The target is a bacterial antitoxin of the HicB family, from a type II toxin-antitoxin system; the chain used here may be just one domain of it.

Target sequence: MEYKFTVIFEKGEKYYIGYCVEIPEANGQGKTIEECRKSLSEAIKLVIEDRKNDIIANLPKDAVKEEITVE

The binder is a nanobody (VHH), numbered sequentially along its chain rather than by an antibody scheme.

Starting design: QVQLVESGGGLVQAGGSLRLSCAASGSINYDSPAGWYRQAPGKERELVAAIFRSGIIFYADSVKGRFTISRDNAKNTVYLQMNSLKPEDTAVYYCNFRDADESDDEVTFNFYWGKGTPVTVSS

Predicted complex (target, then binder):
């Protein structure tokens, strides 16, 4: 795992509910904890990508944008 | 509709204390997860403290031992007691509530942010 997030799973009335402590906008659900974990992991990925796109869309005119790959 | 009212911020000298309050109104489960996040100029918003339905609490490493999150079950209110304040704690503090509405077919997630309350810690 390249980056770690703190997650909480709580049993709701019908579903397990997943929360990301660091990213309140990322939430997951599932009938089992494993389904919920997968759902939450995808939600975290989506929020991170959306935040990256928002930063790119609002870059100053004189900013230089480059991408690098880190493994 | 949910409205969040934050209070308790302001100017304080280093070593001092402040207590932030955030009251939620409207249709929200009073045991919903809640937390405090902060943003200093030129920085990303970061976790300060969060409290979950089970009672489990998280703190950022930078505030452990100095800040205490708590809630009042009767008032849908979350608090942040900030002791031993440092200039590095200067930021706008935002409260957050999260809600999960379950139906037969799906879960609907809502999250709510306060407008923010400025805290300035001077030396």
């Amino acid at each position: 795992m390249e980056y770690k997030f703190t997650v909480i799973f709580e049993k709701g009335e019908k579903y397990y509910i997943g929360y990301c402590v660091e990213i309140p906008e990322a939430n997951g659900q599932g009938k089992t904890i494993e389904e919920c974990r997968k759902s939450l992991s995808e939600a975290i990925k989506l929020v991170i990508e959306d935040r990256k796109n928002d930063i790119i869309a609002n870059l100053p005119k004189d900013a230089v944008k480059e991408e690098i790959t880190v493994e | 509709q949910v409205q969040l009212v934050e209070s308790g911020g302001g100017l304080v000298q280093a070593g001092g204390s402040l207590r932030l309050s955030c009251a939620a109104s409207g249709s929200i489960n009073y045991d919903s997860p809640a937390g405090w996040y902060r943003q200093a100029p030129g920085k990303e918003r970061e976790l300060v403290a969060a409290i979950f339905r089970s009672g489990i609490i998280f703190y950022a490493d930078s505030v452990k031992g100095r800040f205490t999150i708590s809630r009042d079950n009767a008032k849908n209110t979350v608090y942040l007691q900030m002791n031993s304040l440092k200039p590095e704690d200067t930021a706008v503090y935002y409260c957050n509530f999260r809600d999960a509405d379950e139906s037969d077919d799906e879960v609907t997630f809502n999250f709510y942010w306060g407008k923010g309350t400025p805290v300035t810690v001077s030396s």

The site on the target spans strand residues I8, E10, I17, Y19 and N27 to Q29, loop residues T6, G12 to Y15, V21, P24 and E25, and R51 in a helix. All structures and binding outcomes here are computed predictions, not measurements. Each round is compared with the reference, the best design so far, which is initially the starting design.

## Round 1

How does P33F/D104G/D105N fare?

It underperforms in silico, with no reliable pose. In the reference, P33 of CDR1 rests on the target's Y19, while in CDR3, D104 forms a salt bridge with the target's K14 and the backbone of D105 bonds to its Y15. The replacements add bulk and remove charge together, so the cause stays open.

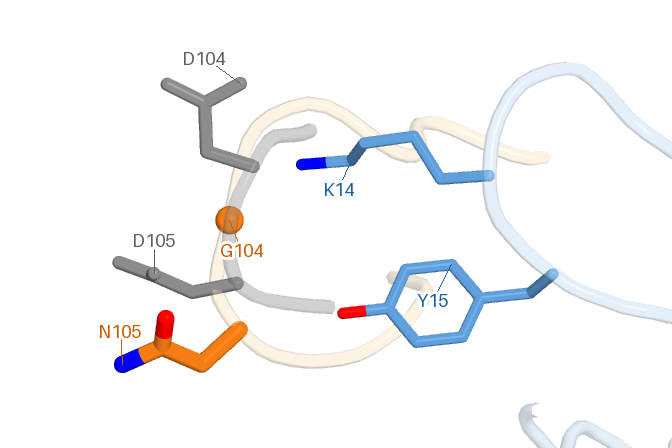
D104G/D105N beside the target's K14 and Y15, with old side chains gray, new ones orange and target residues blue. Here and below, any dashes link polar atoms that lie close in one sampled model; the text goes by what most predictions agree on, which may be fewer bonds.

## Round 2

What happens with P33K/S103R?

This pair also underperforms, and cannot be placed with confidence. A long, charged lysine may suit the target's Y19 ring less than compact proline does. S103 in CDR3 only grazes the target's K14 and Y15, and arginine there could repel that lysine.

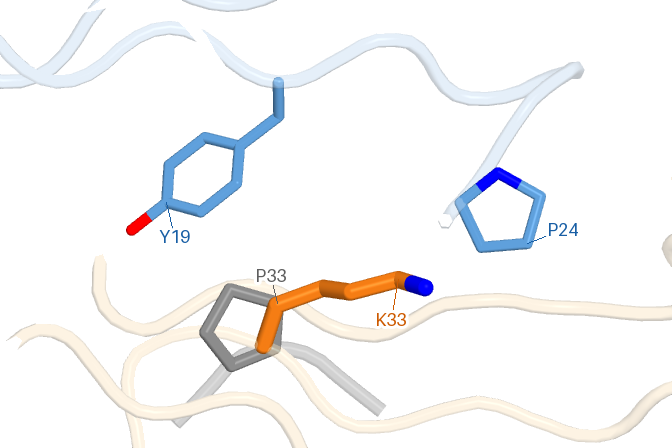
P33K near the target's Y19 and P24.

## Round 3

What does R53L/E102Q/F109I do?

It falls below the reference in silico, leaving the pose uncertain. R53 in CDR2 originally hydrogen-bonds with the target's E10 and K11. In CDR3, E102 bonds to the target's E13 to Y15 backbone, and F109 covers its I17 and N27 to Q29. Glutamine may accept those bonds less well, and isoleucine lacks a flat ring, but no replacement is tested alone.

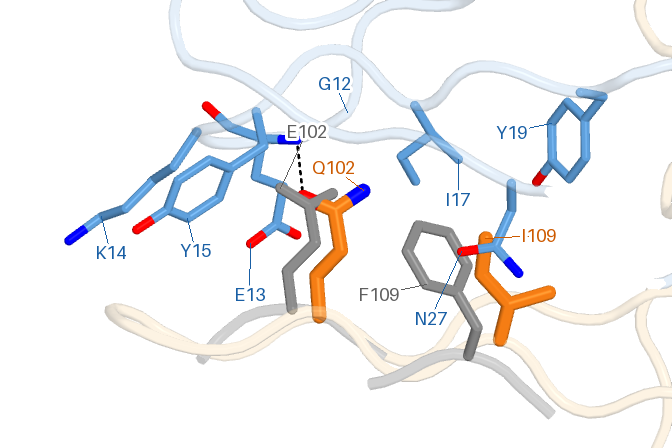
E102Q/F109I with the target's G12 to Y15, I17, Y19 and N27.

## Round 4

How does N96W/D104E/F109Y compare?

The starting design outperforms it, and no dependable complex emerges. All the replacements enlarge CDR3 residues: N96 against the target's P24, D104 at its K14, and F109 over its strands. Crowding is a plausible explanation.

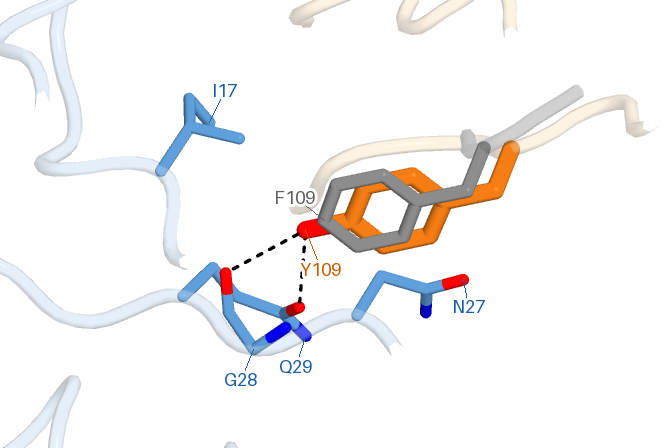
F109Y by the target's I17, N27, G28 and Q29.

## Round 5

What comes of E106G/F111L?

It outperforms the starting design by a wide margin in silico and becomes the reference. In CDR3, E106 only skims the target's Y15 and Q29, whereas G106 bonds to that tyrosine through its backbone. L111 keeps phenylalanine's contact with the target's E25 and adds its P24.

The binder's S103 gains a backbone bond to the target's Y15 as D105 loses one, and N96 leaves the target's P24. Flexible glycine and the smaller leucine may let the loop settle better, though the credit cannot be divided.

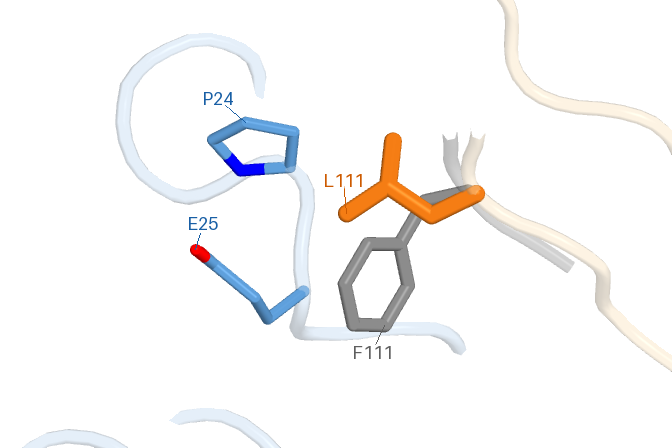
F111L against the target's P24 and E25.

## Round 6

Where does F52Y/F58N/E102Y land?

Far below the reference in silico, without a trustworthy pose. In CDR2, F52 lies on the target's I8, Y19 and V21, and F58 on its T6, I8 and V21. Added polarity may suit this largely hydrophobic patch poorly. Tyrosine at 102 also removes the carboxylate that faces the target's loop backbone.

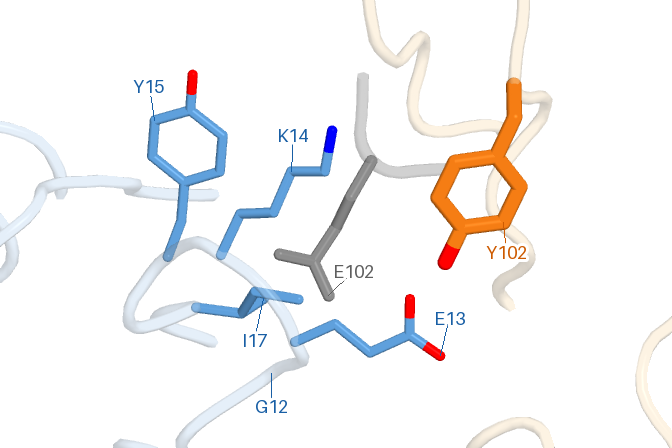
E102Y, laid onto the earlier design's pose, with the target's G12 to Y15 and I17.

## Round 7

What is the effect of I56V/L111M?

The variant underperforms in silico. Shortening I56 in CDR2 nearly removes its contact with the target's I8. M111 still meets the target's P24 and E25, while the binder's R98 loses its bond to the target's V21 backbone. Thinner hydrophobic contact may contribute.

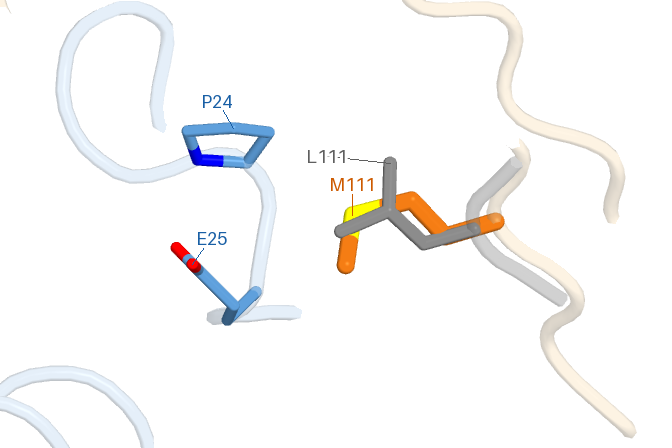
L111M beside the target's P24 and E25.

## Round 8

And A50V/L111S?

It too underperforms. Valine at 50 in CDR2 brushes the target's V21 no more than alanine does, and S111 has no lasting contact, probably being too short to reach the target's P24 and E25. In the framework, Y37 loses its bond to the target's V21. R45 loses its salt bridge with the target's E25 and moves away from its like-charged R51.

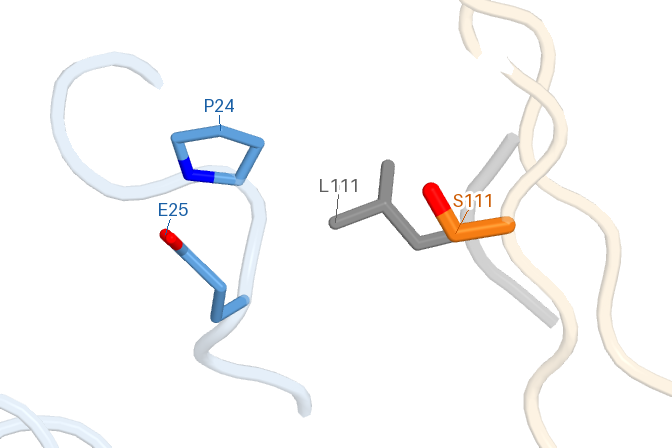
L111S near the target's P24 and E25.

## Round 9

How does R98L/S103D perform?

It underperforms heavily in silico, and its placement is unresolved. R98 in CDR3 lies against the target's Y19 and P24 and bonds to the backbone of its C20 and V21; a leucine side chain cannot donate such bonds. D103 adds charge to an already acidic loop, where S103 bonds to the target's Y15.

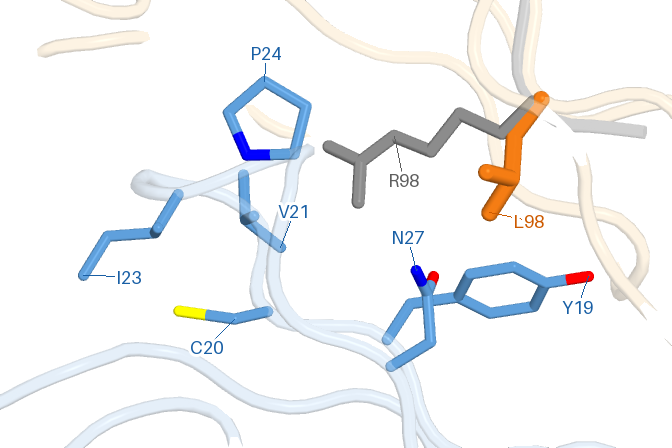
R98L, laid onto the earlier design's pose, with the target's Y19 to V21, I23, P24 and N27.

## Round 10

What does Y30R/R98W bring?

This design outperforms the reference in silico and replaces it. W98 keeps the contacts with the target's Y19 and P24, and its hydrogen bond goes to the P24 backbone instead of C20 and V21. Tryptophan, like arginine, combines a flat surface with a donor, which may be what this spot suits. Position 30 in CDR1 makes no sustained contact before or after, though an indirect effect is possible.

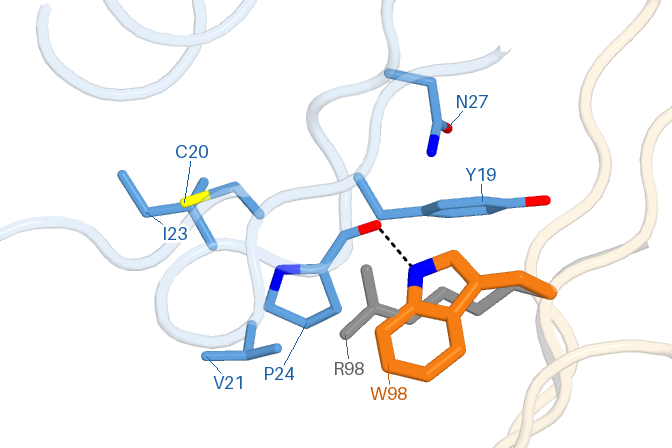
R98W among the target's Y19 to V21, I23, P24 and N27.

## Round 11

How does N29P/F58V/S103T turn out?

It outperforms in silico, and all three replacements are carried forward. Position 29 in CDR1 stays off the target. F58 here touches the target's T6 and I8, and V58 touches its T6 and V21 instead, remaining hydrophobic. T103 gives up serine's backbone bond to the target's Y15. These contacts do not clearly explain the gain.

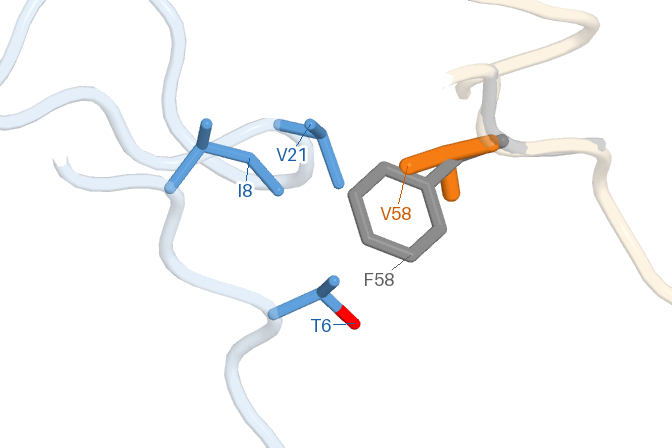
F58V with the target's T6, I8 and V21.

## Round 12

What follows from R53Y/F109P/L111Y?

The design underperforms severely in silico, with no credible pose. R53 bonds to the target's E10 through its backbone, which tyrosine could in principle retain. Proline at 109 removes the ring over the target's I17 and N27 to Q29 and constrains CDR3, while Y111 may be too bulky beside the target's P24 and E25.

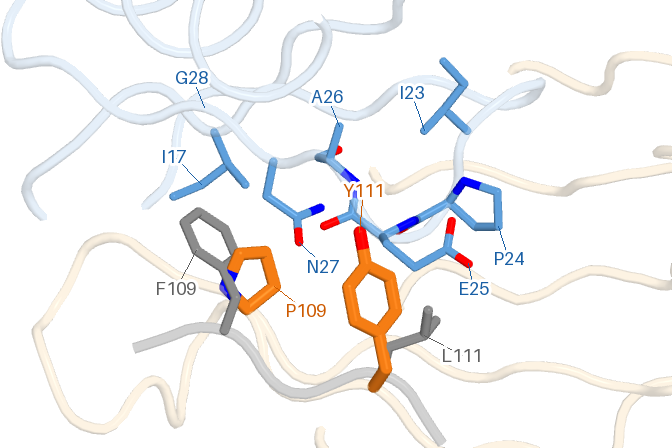
F109P/L111Y, laid onto the earlier design's pose, with the target's I17 and I23 to G28.

## Round 13

What about T103W/D104W?

It performs about level with the reference in silico and is not kept. D104 has a salt bridge to the target's K14 and a backbone bond to its Y15; W104 loses both, and like W103 makes only glancing contact. The binder's Y37 also stops resting on the target's V21. This part of CDR3 seems to have room for bulk.

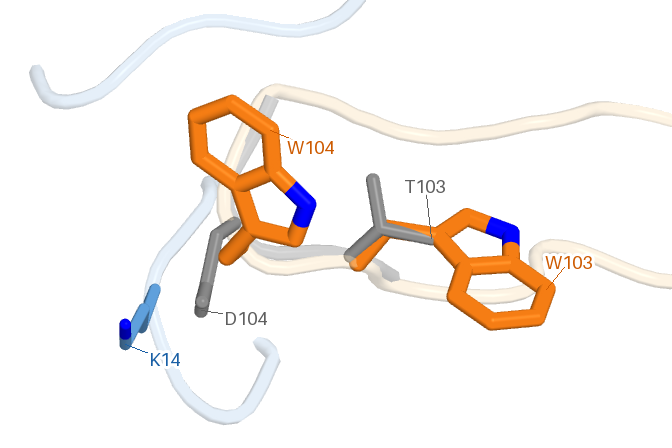
T103W/D104W near the target's K14.

## Round 14

How does F109Y/L111W do?

It underperforms in silico. Y109 forms hydrogen bonds with the target's G28 backbone and Q29 but leaves its I17, which the binder's E102 now touches. W111 bonds to the target's P24 backbone and N27 and still touches its E25. The new polar bonds apparently do not make up for lost nonpolar contact, including that between the binder's Y37 and the target's V21.

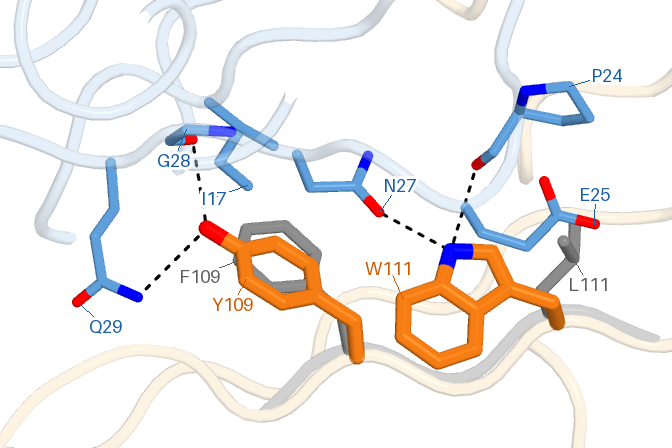
F109Y/L111W with the target's I17, P24, E25 and N27 to Q29.

## Round 15

What is the result of F52Y/W98A?

The reference outperforms it by far in silico. Y52 keeps the contacts with the target's I8, Y19 and V21, but A98 hardly reaches its Y19 and loses its P24, making the missing tryptophan the likelier cause. The binder's Y37 slips off the target's V21, and R45 parts from its E25 and R51. A new salt bridge from the binder's R53 to the target's E10 does not compensate.

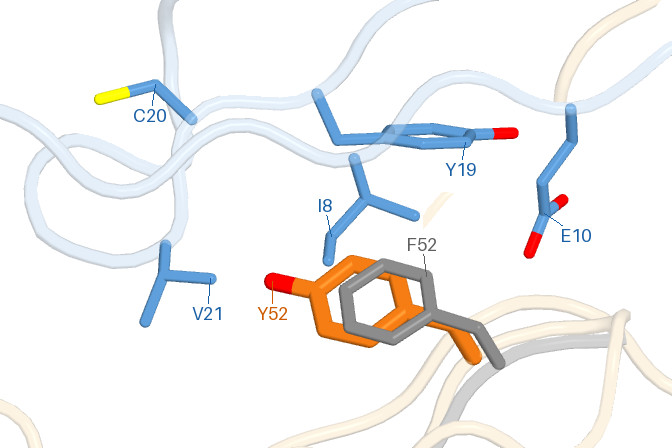
F52Y by the target's I8, E10 and Y19 to V21.

## Round 16

Where does T103S/D104G stand?

It roughly ties in silico, so the reference stays. S103, like threonine, only skims the target's K14, and G104 loses the salt bridge to it and the bond to the target's Y15. The binder's E102 gains a backbone bond to the target's K14, while Y37 loses contact with its V21. As in round 13, the salt bridge looks dispensable.

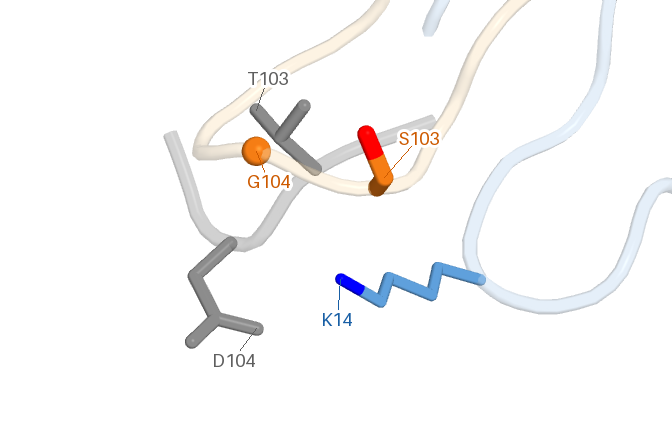
T103S/D104G near the target's K14, with the old binder laid onto the new pose.

## Round 17

How does P33A/F52Y/D105W fare?

It underperforms in silico. A33 still meets the target's Y19, Y52 keeps phenylalanine's partners, and W105, like aspartate, scarcely reaches the target's Y15. Elsewhere, S54 gains contact with the target's E10, while Y37 loses it with the target's V21 and V58 with its T6. The contacts offer no clear cause, though every design carrying Y52 underperforms.

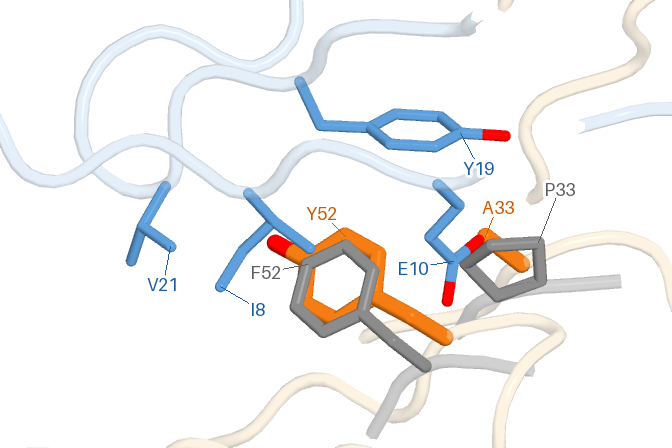
P33A/F52Y with the target's I8, E10, Y19 and V21.

## Round 18

What does F52N/A100Q do?

It underperforms sharply in silico and yields no convincing pose. Asparagine replaces the ring on the target's I8, Y19 and V21, and glutamine replaces the small CDR3 alanine against its I17. Both put polar amides on hydrophobic surfaces, which probably accounts for the drop.

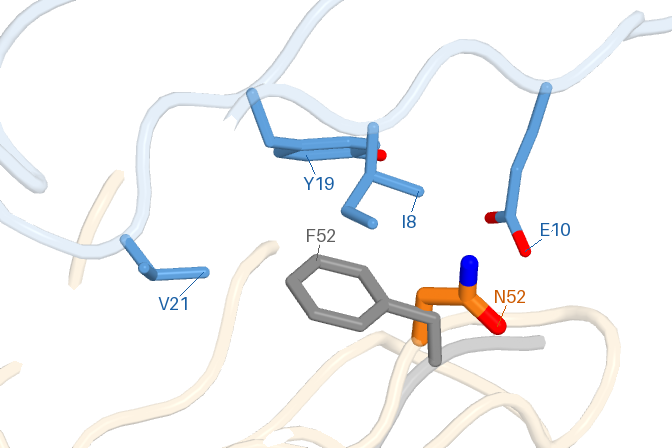
F52N, laid onto the earlier design's pose, with the target's I8, E10, Y19 and V21.

## The resulting design

The best design is that of round 11, carrying N29P/Y30R/F58V/R98W/S103T/E106G/F111L. It far outperforms the starting design in silico, and its interface is predicted with moderate confidence.

Final design: QVQLVESGGGLVQAGGSLRLSCAASGSIPRDSPAGWYRQAPGKERELVAAIFRSGIIVYADSVKGRFTISRDNAKNTVYLQMNSLKPEDTAVYYCNFWDADETDDGVTFNLYWGKGTPVTVSS

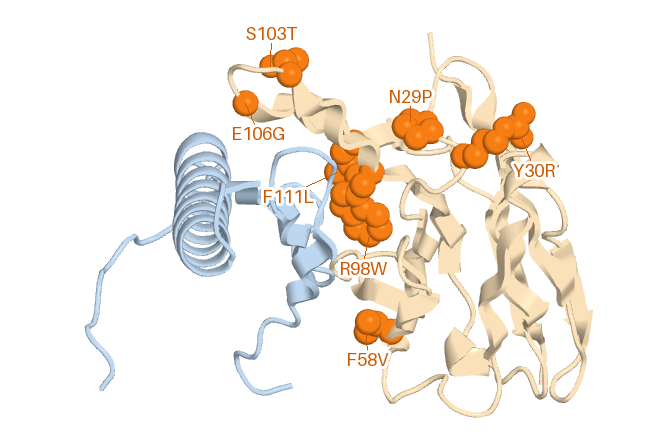
The whole final complex, with the target pale blue, the binder pale orange and side chains that differ from the start as orange spheres.

## What does this target want from a binder?

Since replacements always come in groups, preferences at single positions are inferences. The predictions favor nonpolar cover for the target's T6, I8, Y19 and V21, supplied by the binder's P33, F52, I56 and V58. Around the target's P24 and E25, they favor a broad side chain with a hydrogen-bond donor at 98, as in tryptophan, and a medium-sized leucine at 111, supported by framework residues Y37, R45 and W113.

Along the target's I17 and N27 to Q29, the best design keeps A100, V107 and F109. At the target's G12 to Y15 loop, the predictions favor E102 for backbone bonding and a flexible G106, while binder positions 103 and 104 tolerate both small and large side chains in the later reference.

The predictions argue against polar groups on the hydrophobic patches, leucine or alanine at 98, and replacing F109 or L111 with the residues tried here, even where that adds hydrogen bonds.